Antibody edits against a sponge LAMTOR5 homolog

The target is the ragulator complex protein LAMTOR5 homolog from Homosclerophorida, possibly just one domain of it. Its site is mostly strands and loops, mixing hydrophobic and charged side chains. All structures and binding effects here are predicted by computer, not measured in a laboratory.

Target: MEKELERQLDETMSQSGVVGLVCADSKGLCLGARGNGTAYAAAHITTLANKGRELAPYGSDPVIILESPGCNVLIKQQGGITLAVNKIP

Starting antibody Fv: VH: QVQLLQSGAELVRPGASVTLSCKASGYTFTDYVIHWVKQTPVRGLDWIGAFSTEYGLPASNQKVKGRAILTADKSSSTAYMELRSLTSEDSAVYYCTRTNSHNGFDVWGTGTTVTVSS VL: DVLMTQTPLSLPVSLGGQASISCRSSQSPDFFGGYHTLEWYLQKPGQSPKLLIYKVSNRFSGVPDRFSGSGSGTDFTLKISRVETEDLGVYYCFQDSIFSLTFGGGTKLEIK

A model of the two together, with the target as the first chain:
């Protein structure tokens, strides 16, 4: 799992416009961070994803988008894993 | 009043490097990301890369990764793109343009023509 | 990468007529379910591109209401009613996704 996760995080970082990421487990503990993503954010993205799921009961694991002029953060939880990707808009 | 002023035409030899500039005026430079777009008659518009001026973060197309160096100088509100190891396929008009989040590329520079010839 | 296939390459129209330009994305599954933004640009001869439509269907400020964008899934359309000489040039669609940022190949709108 850890080696496959690391490969998927590296592949995500290779996508155009991606500048960082944070991946967290179901308890909000950091499983990995890249670029401008910080391990500090792991608990926060998990909390946001959990609250987002409560708001969208018919949608399985919604996508949360935090927009700012210089960087967008896309957050989704699936299978107990929360991933946040920082993308240049 | 908002404008992006691009540097003048460049004539360069294969294997050389060129640095293009894009000076922003009329707005707060760090409120917008600067993008670079290549245009040729054959391929039309082709996205090259971007620089987040607020966070100092570059991103680029895989086709130019390692050859394109994107930077900016906040004090002069100027973005730069350096292209290294030029070939004739790099001959094009290069535009800079801006966006914030999802409003699209609302202001474009006038373009810089780069000609790579032996 | 997401490829944007734009048709037709050339679109002759009569002044006052209608034009319809198609843009189709190739799309790969990703963790975020294929997140996209879709825009339309016009480049008139000798000029830089100009934004017409963003987020599929929103007209940019100052763009006449005879321009309309629509689409869903992988298929998107720009329609121009009552074509004027100021509308002539090359139209490009543009998409932004996690995988790539890509323009369509362009459609030249010209008078019959």
């Amino acid at each position: 799992m850890e080696k496959e996760l690391e490969r998927q995080l590296d592949e995500t970082m290779s996508q155009s416009g991606v500048v960082g990421l944070v991946c967290a487990d179901s308890k909000g503990l950091c499983l990995g961070a890249r670029g401008n993503g910080t391990a500090y954010a792991a608990a926060h993205i998990t909390t946001l994803a959990n609250k987002g799921r409560e708001l969208a009961p018919y949608g399985s694991d919604p996508v949360i988008i935090l927009e700012s002029p210089g960087c967008n953060v896309l957050i989704k939880q699936q299978g107990g894993i929360t991933l946040a990707v920082n993308k240049i808009p | 009043q908002v404008q992006l002023l691009q540097s003048g035409a460049e004539l360069v030899r294969p294997g050389a490097s060129v640095t293009l500039s894009c000076k922003a005026s009329g707005y707060t430079f760090t409120d917008y990301v600067i993008h670079w777009v290549k245009q040729t008659p054959v391929r039309g518009l082709d996205w090259i890369g971007a620089f987040s001026t607020e966070y100092g973060l570059p991103a680029s197309n895989q086709k130019v990764k390692g050859r394109a160096i994107l930077t900016a100088d906040k004090s002069s509100s100027t973005a730069y793109m350096e292209l290294r190891s030029l070939t004739s396929e790099d001959s094009a008009v290069y535009y800079c343009t801006r966006t914030n989040s999802h409003n699209g590329f609302d202001v474009w520079g006038t373009g810089t023509t780069v000609t790579v010839s032996s | 990468d997401v490829l944007m296939t734009q048709t037709p390459l050339s679109l002759p129209v009569s002044l006052g007529g209608q034009a319809s330009i198609s843009c189709r994305s190739s799309q790969s599954p990703d963790f975020f379910g294929g997140y996209h933004t879709l825009e339309w640009y016009l480049q008139k001869p000798g000029q830089s591109p100009k934004l017409l439509i963003y987020k599929v269907s929103n007209r940019f400020s100052g763009v006449p209401d005879r321009f309309s964008g629509s689409g869903s899934g992988t298929d998107f359309t720009l329609k121009i009613s009552r074509v004027e000489t100021e509308d002539l040039g090359v139209y490009y669609c543009f998409q932004d996704s996690i995988f790539s940022l890509t323009f369509g190949g362009g459609t030249k709108l010209e008078i019959k």

Numbering runs sequentially along each chain. Antibody residues are marked heavy or light, and unmarked residues are the target's. Each candidate is made from the current lead, initially the starting antibody, and compared with it.

Q: Is changing light aspartate 96 to glutamine and light isoleucine 98 to phenylalanine going to weaken binding?

A: Yes, predicted binding is worse. In CDR-L3, light Asp96 forms a salt bridge with Lys87, while light Ile98 only grazes the target. The candidate cannot be placed reliably, but losing the charge pair is a plausible cause.

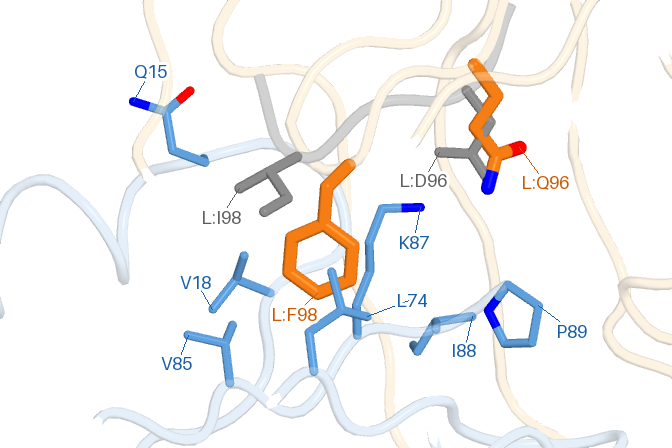
Light aspartate 96 to glutamine and isoleucine 98 to phenylalanine near Lys87 and Val18, with old side chains gray, new ones orange and target residues blue. Each close-up shows one of several predicted models, with close polar atoms joined by dashes; a bond that most other predictions lack is treated as absent in the text.

Q: Do heavy serine 101 to phenylalanine and light tyrosine 35 to histidine make a better binder?

A: No, a far poorer one is predicted. Heavy Ser101 in CDR-H3 brushes Glu67, Ser68, Asn72 and Pro89, and light Tyr35 in CDR-L1 rests on Ile65 and Leu74. With no dependable pose, crowding at the first position and lost hydrophobic contact at the second are only guesses.

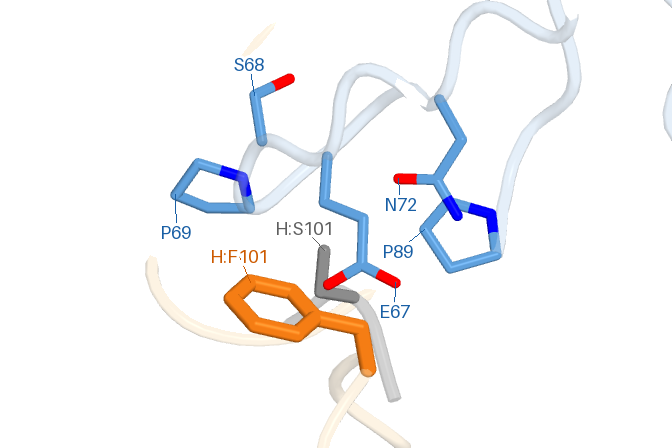
Heavy serine 101 to phenylalanine beside Glu67, Ser68 and Asn72.

Q: What do heavy valine 33 to tryptophan and heavy serine 101 to arginine do to binding?

A: They greatly impair it in the model. Heavy Val33 in CDR-H1 already fits against Gly70, Ile88 and Pro89. Both replacements are much larger and may lack room, though the new arrangement is too uncertain to tell.

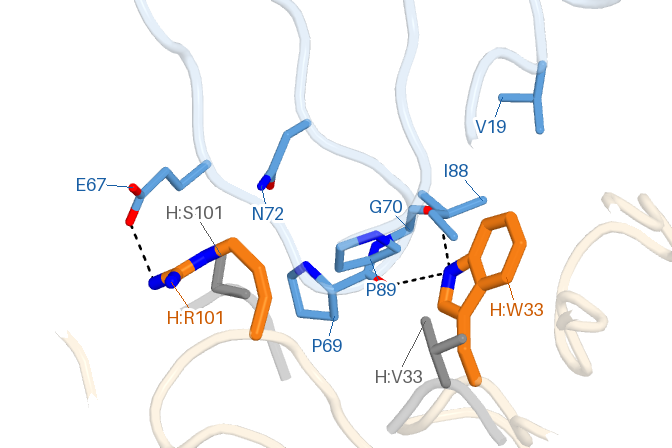
Heavy valine 33 to tryptophan and serine 101 to arginine near Glu67, Ile88 and Pro89.

Q: Will the variant with heavy threonine 99 to tryptophan and light serine 97 to phenylalanine bind worse?

A: Yes, it is expected to. Heavy Trp99 in CDR-H3 presses on Pro89, which the threonine hardly reaches, and light Phe99 gains Thr12 and Val18. However, the backbone hydrogen bond from light position 97 to Lys87 disappears, which may outweigh the added packing.

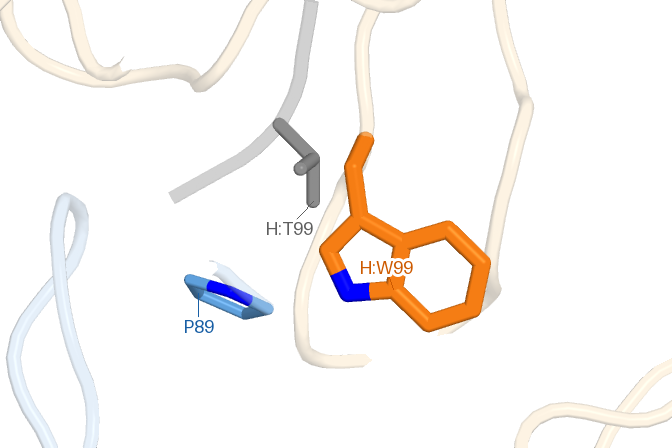
Heavy threonine 99 to tryptophan beside Pro89.

Q: Is the version with heavy serine 52 to arginine and light tyrosine 35 to histidine a better binder?

A: No, it is predicted to be much poorer. Heavy Ser52 in CDR-H2 hydrogen bonds to the Gly70 backbone and touches Ile88, a close fit that arginine probably cannot copy. No trustworthy pose emerges, and the histidine may also contribute.

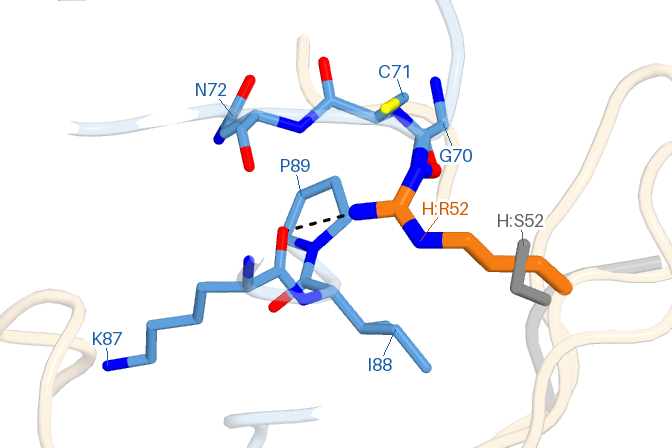
Heavy serine 52 to arginine near Gly70, Cys71 and Ile88.

Q: How do heavy leucine 57 to glutamine and light phenylalanine 31 to glycine affect binding?

A: They enhance predicted binding, and this candidate becomes the current lead. Heavy Gln57 in CDR-H2 settles against Val19, which the leucine only skims. Light position 31 gives up its backbone hydrogen bond to Lys76 and its packing on Lys76, Gln78 and Leu83. Meanwhile heavy Ala50 and Ala59 reach Ile88, and light Tyr35 hydrogen bonds to Asn72. A flexible glycine may let the antibody reseat, but the two effects cannot be separated.

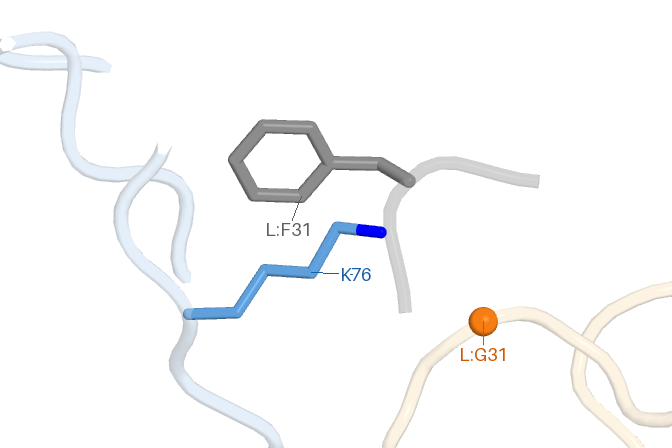
Light phenylalanine 31 to glycine near Lys76, with the old binder laid onto the new pose.

Q: Are heavy tyrosine 55 to lysine and light phenylalanine 32 to isoleucine going to weaken binding?

A: Yes, the predicted loss is large. Heavy Lys55 in CDR-H2 still touches Gly70. Light Phe32 in CDR-L1 spans Val63, Leu74, Lys76 and Val85, but isoleucine keeps only Lys76, suggesting that this hydrophobic patch needs a broad ring.

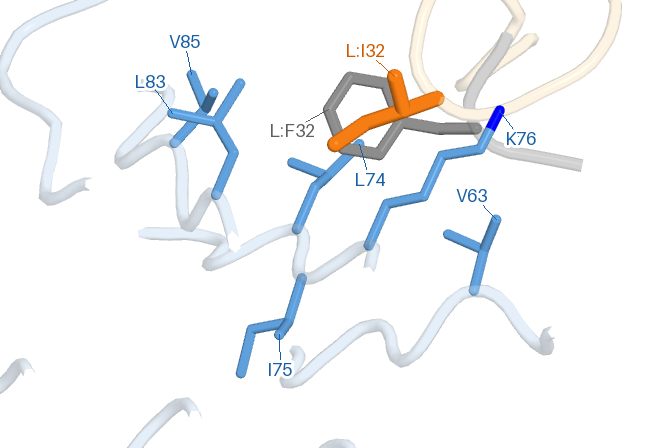
Light phenylalanine 32 to isoleucine near Val63, Leu74, Lys76 and Val85.

Q: Do heavy alanine 50 to phenylalanine and light aspartate 96 to alanine give a better binder?

A: No, a much poorer one is computed, and its position on the target is uncertain. Heavy Ala50 already meets Ile88, so a ring there may clash, and light Ala96 has no charge to pair with Lys87.

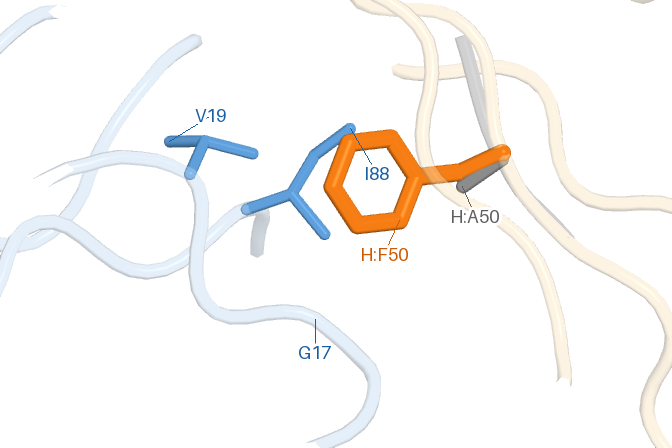
Heavy alanine 50 to phenylalanine near Gly17, Val19 and Ile88, with the variant laid onto the earlier pose.

Q: What do light phenylalanine 32 to tyrosine and light tyrosine 35 to leucine do to binding?

A: They are predicted to impair it. Light Tyr32 only skims the patch that phenylalanine covers, perhaps because its hydroxyl suits that greasy surface poorly. Light Leu35 makes no lasting contact, losing Ile65, Leu74 and the Asn72 hydrogen bond.

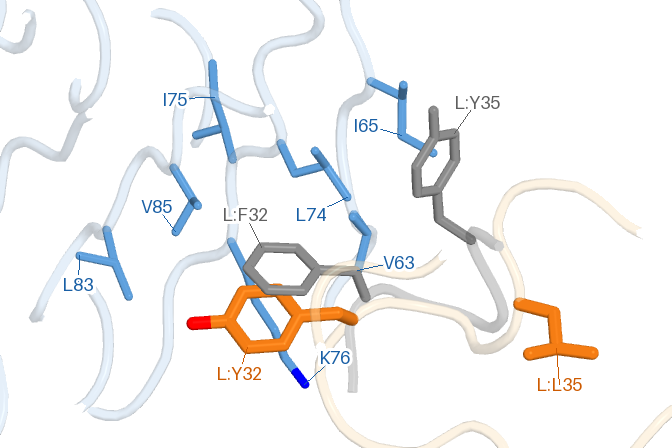
Light phenylalanine 32 to tyrosine and tyrosine 35 to leucine near Val63, Ile65 and Leu74.

Q: Will heavy glutamine 57 to aspartate and light leucine 101 to asparagine make binding worse?

A: Yes, the model says so. Heavy Asp57 keeps Val19 and adds a hydrogen bond to Asn36. Light Asn101 in CDR-L3 trades packing on Ser16 for a hydrogen bond to Lys87, and heavy Ala59 loses Ile88. The new bonds may not repay the lost packing and the cost of taking polar groups out of water.

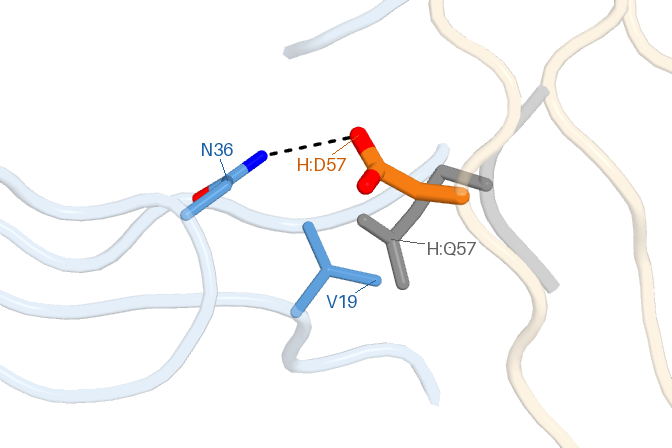
Heavy glutamine 57 to aspartate beside Val19 and Asn36.

Q: Is the version with heavy alanine 59 to phenylalanine and light tyrosine 35 to phenylalanine a better binder?

A: No, it is predicted to be poorer. Heavy Phe59 extends the alanine's Gly17 and Ile88 contacts to Ser16, Val18 and Val19, and light Lys55 gains a salt bridge with Glu67. Yet heavy Ala50 leaves Ile88, and heavy Ser52 and Tyr55 lose Gly70, as if the ring displaces CDR-H2. Light Phe35 keeps its packing but lacks the hydroxyl for Asn72.

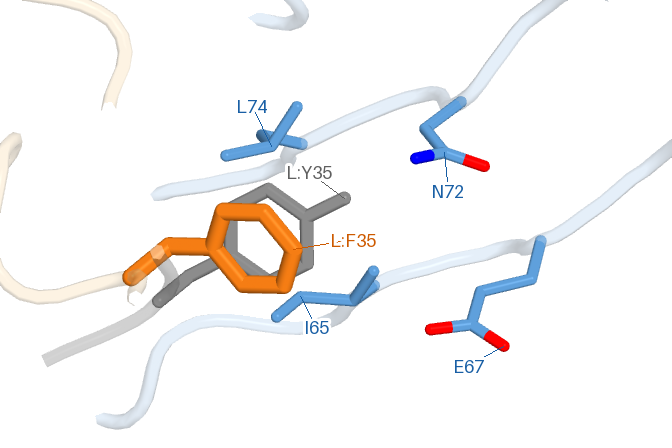
Light tyrosine 35 to phenylalanine near Ile65, Asn72 and Leu74.

Q: What effect do heavy serine 101 to asparagine and light phenylalanine 99 to serine have on binding?

A: They enhance it in the prediction, giving a new current lead. Heavy Asn101 turns a glancing contact into hydrogen bonds with Asn72 and the Ser68 backbone, and also meets Pro89. A compact amide seems to suit this polar spot, though the edit is not tested alone. Light position 99 only brushes Gln15 and Ser16 either way, while light Ile98 gains Leu74.

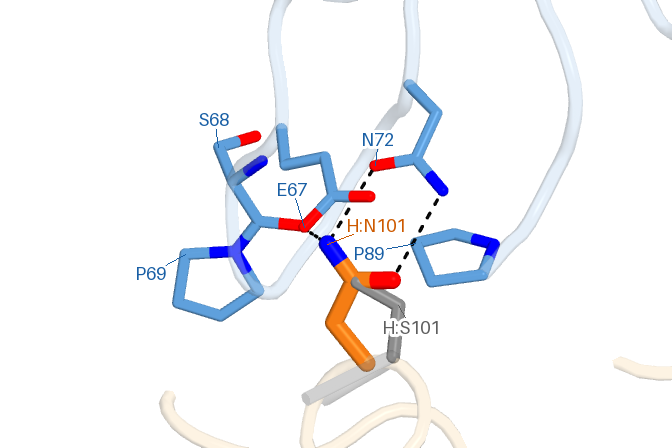
Heavy serine 101 to asparagine beside Ser68, Asn72 and Pro89.

Q: Is the variant with heavy tyrosine 55 to tryptophan and light serine 97 to threonine going to bind worse?

A: Yes, it is modelled as worse. Heavy Trp55 retains Gly70 and Cys71, light Thr97 retains the backbone hydrogen bond to Lys87, and heavy Val33 gains Gly70. The contacts do not explain the decline.

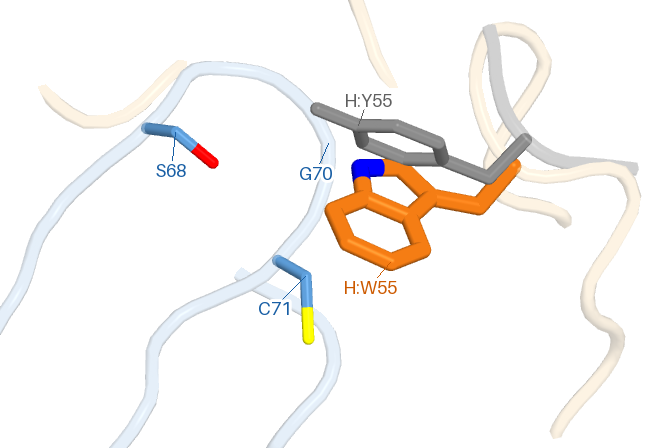
Heavy tyrosine 55 to tryptophan beside Gly70 and Cys71.

Q: Do heavy tyrosine 55 to threonine and light phenylalanine 32 to aspartate make a better binder?

A: No, a poorer one is expected. Heavy Thr55 keeps Gly70 but loses Cys71. Light Asp32 abandons the whole patch around Leu74, Leu83 and Val85, probably because a carboxylate prefers water. A new hydrogen bond from heavy Glu54 to the Gly70 backbone does not compensate.

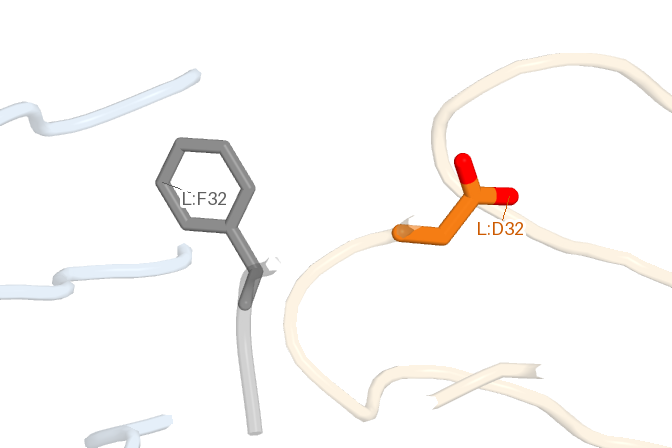
Light phenylalanine 32 to aspartate, with the old binder laid onto the new pose and no target residue close enough to draw.

Q: What do light tyrosine 35 to glutamate and light isoleucine 98 to alanine do to binding?

A: They severely impair predicted binding. Light Glu35 holds none of the tyrosine's contacts with Ile65, Asn72, Leu74 and Lys87, and light Ala98 no longer reaches Leu74. Uncovering that hydrophobic side chain from both directions is a likely cause.

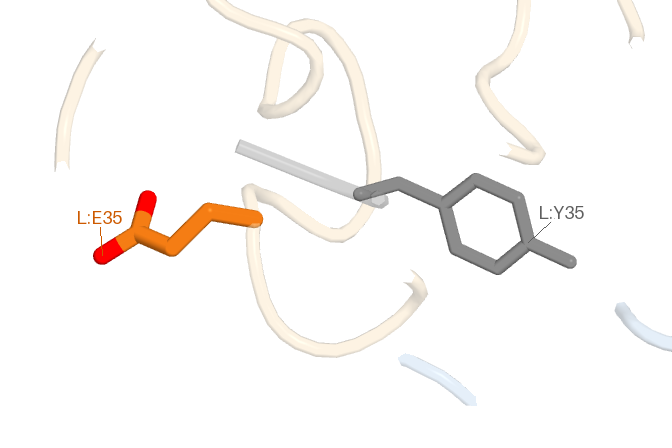
Light tyrosine 35 to glutamate, with the old binder laid onto the new pose and no target residue within drawing range.

Q: Will heavy glutamate 54 to serine and heavy proline 58 to leucine weaken binding?

A: Yes, weaker binding is predicted. Both CDR-H2 positions have only faint contact before and after, 54 with Gly70 and 58 mainly with Val19. Elsewhere, light Ser97 loses its bond to Lys87 and heavy Gln62 leaves Ser14. The proline may help hold the loop's shape.

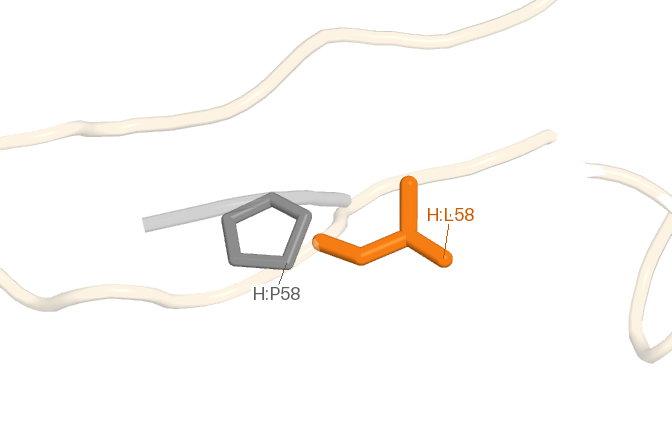
Heavy proline 58 to leucine, with no target residue near enough to show.

Q: Is the version with heavy aspartate 31 to serine and heavy threonine 99 to histidine a better binder?

A: Yes, it is predicted to be better and becomes the current lead. Heavy position 31 in CDR-H1 just grazes Pro69 in both forms. Heavy His99 lies against Pro89, a common pairing for an aromatic ring, although tryptophan does so too in an unsuccessful pair. Light Ile98 gains a backbone hydrogen bond with Gly17 and heavy Asn101 shifts from Pro89 to Glu67, while light Phe32 loses Val63. The benefit may come from this wider adjustment.

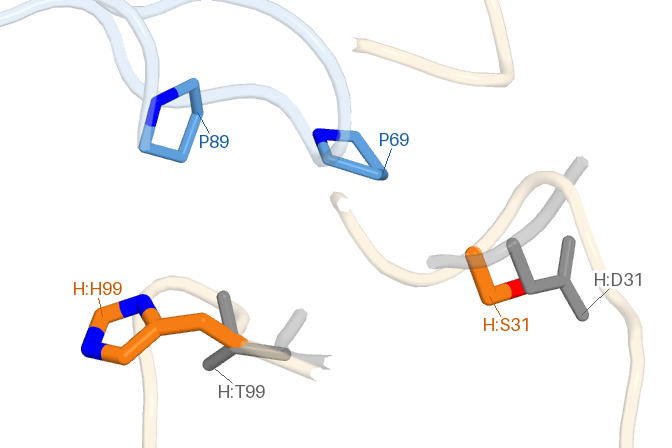
Heavy threonine 99 to histidine and aspartate 31 to serine near Pro89 and Pro69.

Q: How do heavy alanine 59 to leucine and light aspartate 96 to serine affect binding?

A: They sharply impair it in the model. Heavy Leu59 adds Gly17 and Val19 to its Ile88 contact, but heavy Ser52 loses packing on Gly70 and heavy Tyr55 loses Cys71, again suggesting displacement. Light Ser96 offers Lys87 only a hydrogen bond in place of the salt bridge.

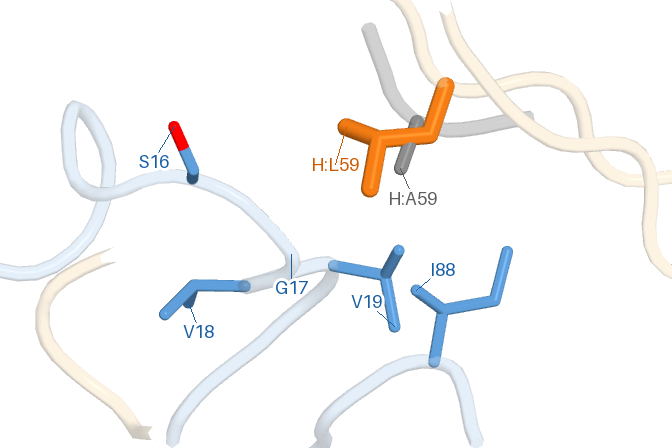
Heavy alanine 59 to leucine near Gly17, Val19 and Ile88.

The best design overall carries heavy Ser31, Gln57, His99 and Asn101 with light Gly31 and Ser99. It is predicted to bind far better than the start, with a confidently modelled interface.

Final antibody Fv: VH: QVQLLQSGAELVRPGASVTLSCKASGYTFTSYVIHWVKQTPVRGLDWIGAFSTEYGQPASNQKVKGRAILTADKSSSTAYMELRSLTSEDSAVYYCTRHNNHNGFDVWGTGTTVTVSS VL: DVLMTQTPLSLPVSLGGQASISCRSSQSPDGFGGYHTLEWYLQKPGQSPKLLIYKVSNRFSGVPDRFSGSGSGTDFTLKISRVETEDLGVYYCFQDSISSLTFGGGTKLEIK

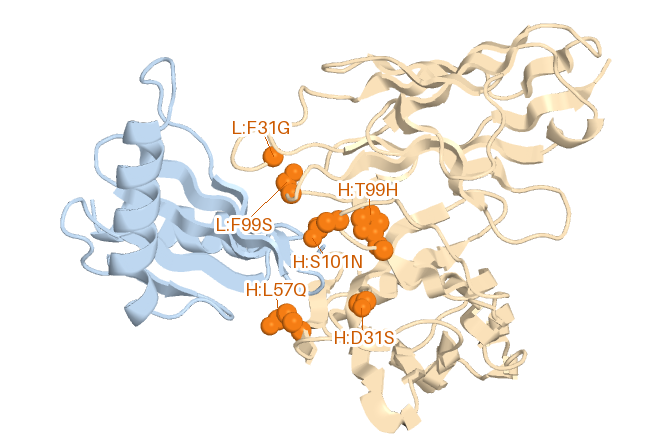
The final complex, with the target pale blue, the binder pale orange and side chains that differ from the start as orange spheres.

Since all edits come in pairs, the lessons for single positions are inferences. The predictions favor a negative charge at light 96 facing Lys87, phenylalanine at light 32 over Leu74, Leu83 and Val85, and tyrosine at light 35 with isoleucine at light 98 covering Leu74. Light positions 98 and 99 also bond backbone to backbone with Gly17 and Ser16.

On the heavy chain, they favor small side chains at 33, 50, 52 and 59 around Gly70, Ile88 and Pro89, tyrosine at 55 over Gly70 and Cys71, and histidine at 99 against Pro89. Neutral amides suit heavy 57 beside Val19 and heavy 101 between Ser68 and Asn72. They disfavor neutralizing light Asp96, putting charge against the hydrophobic patch, and adding bulk where the heavy chain already fits closely, even when that bulk makes new contacts.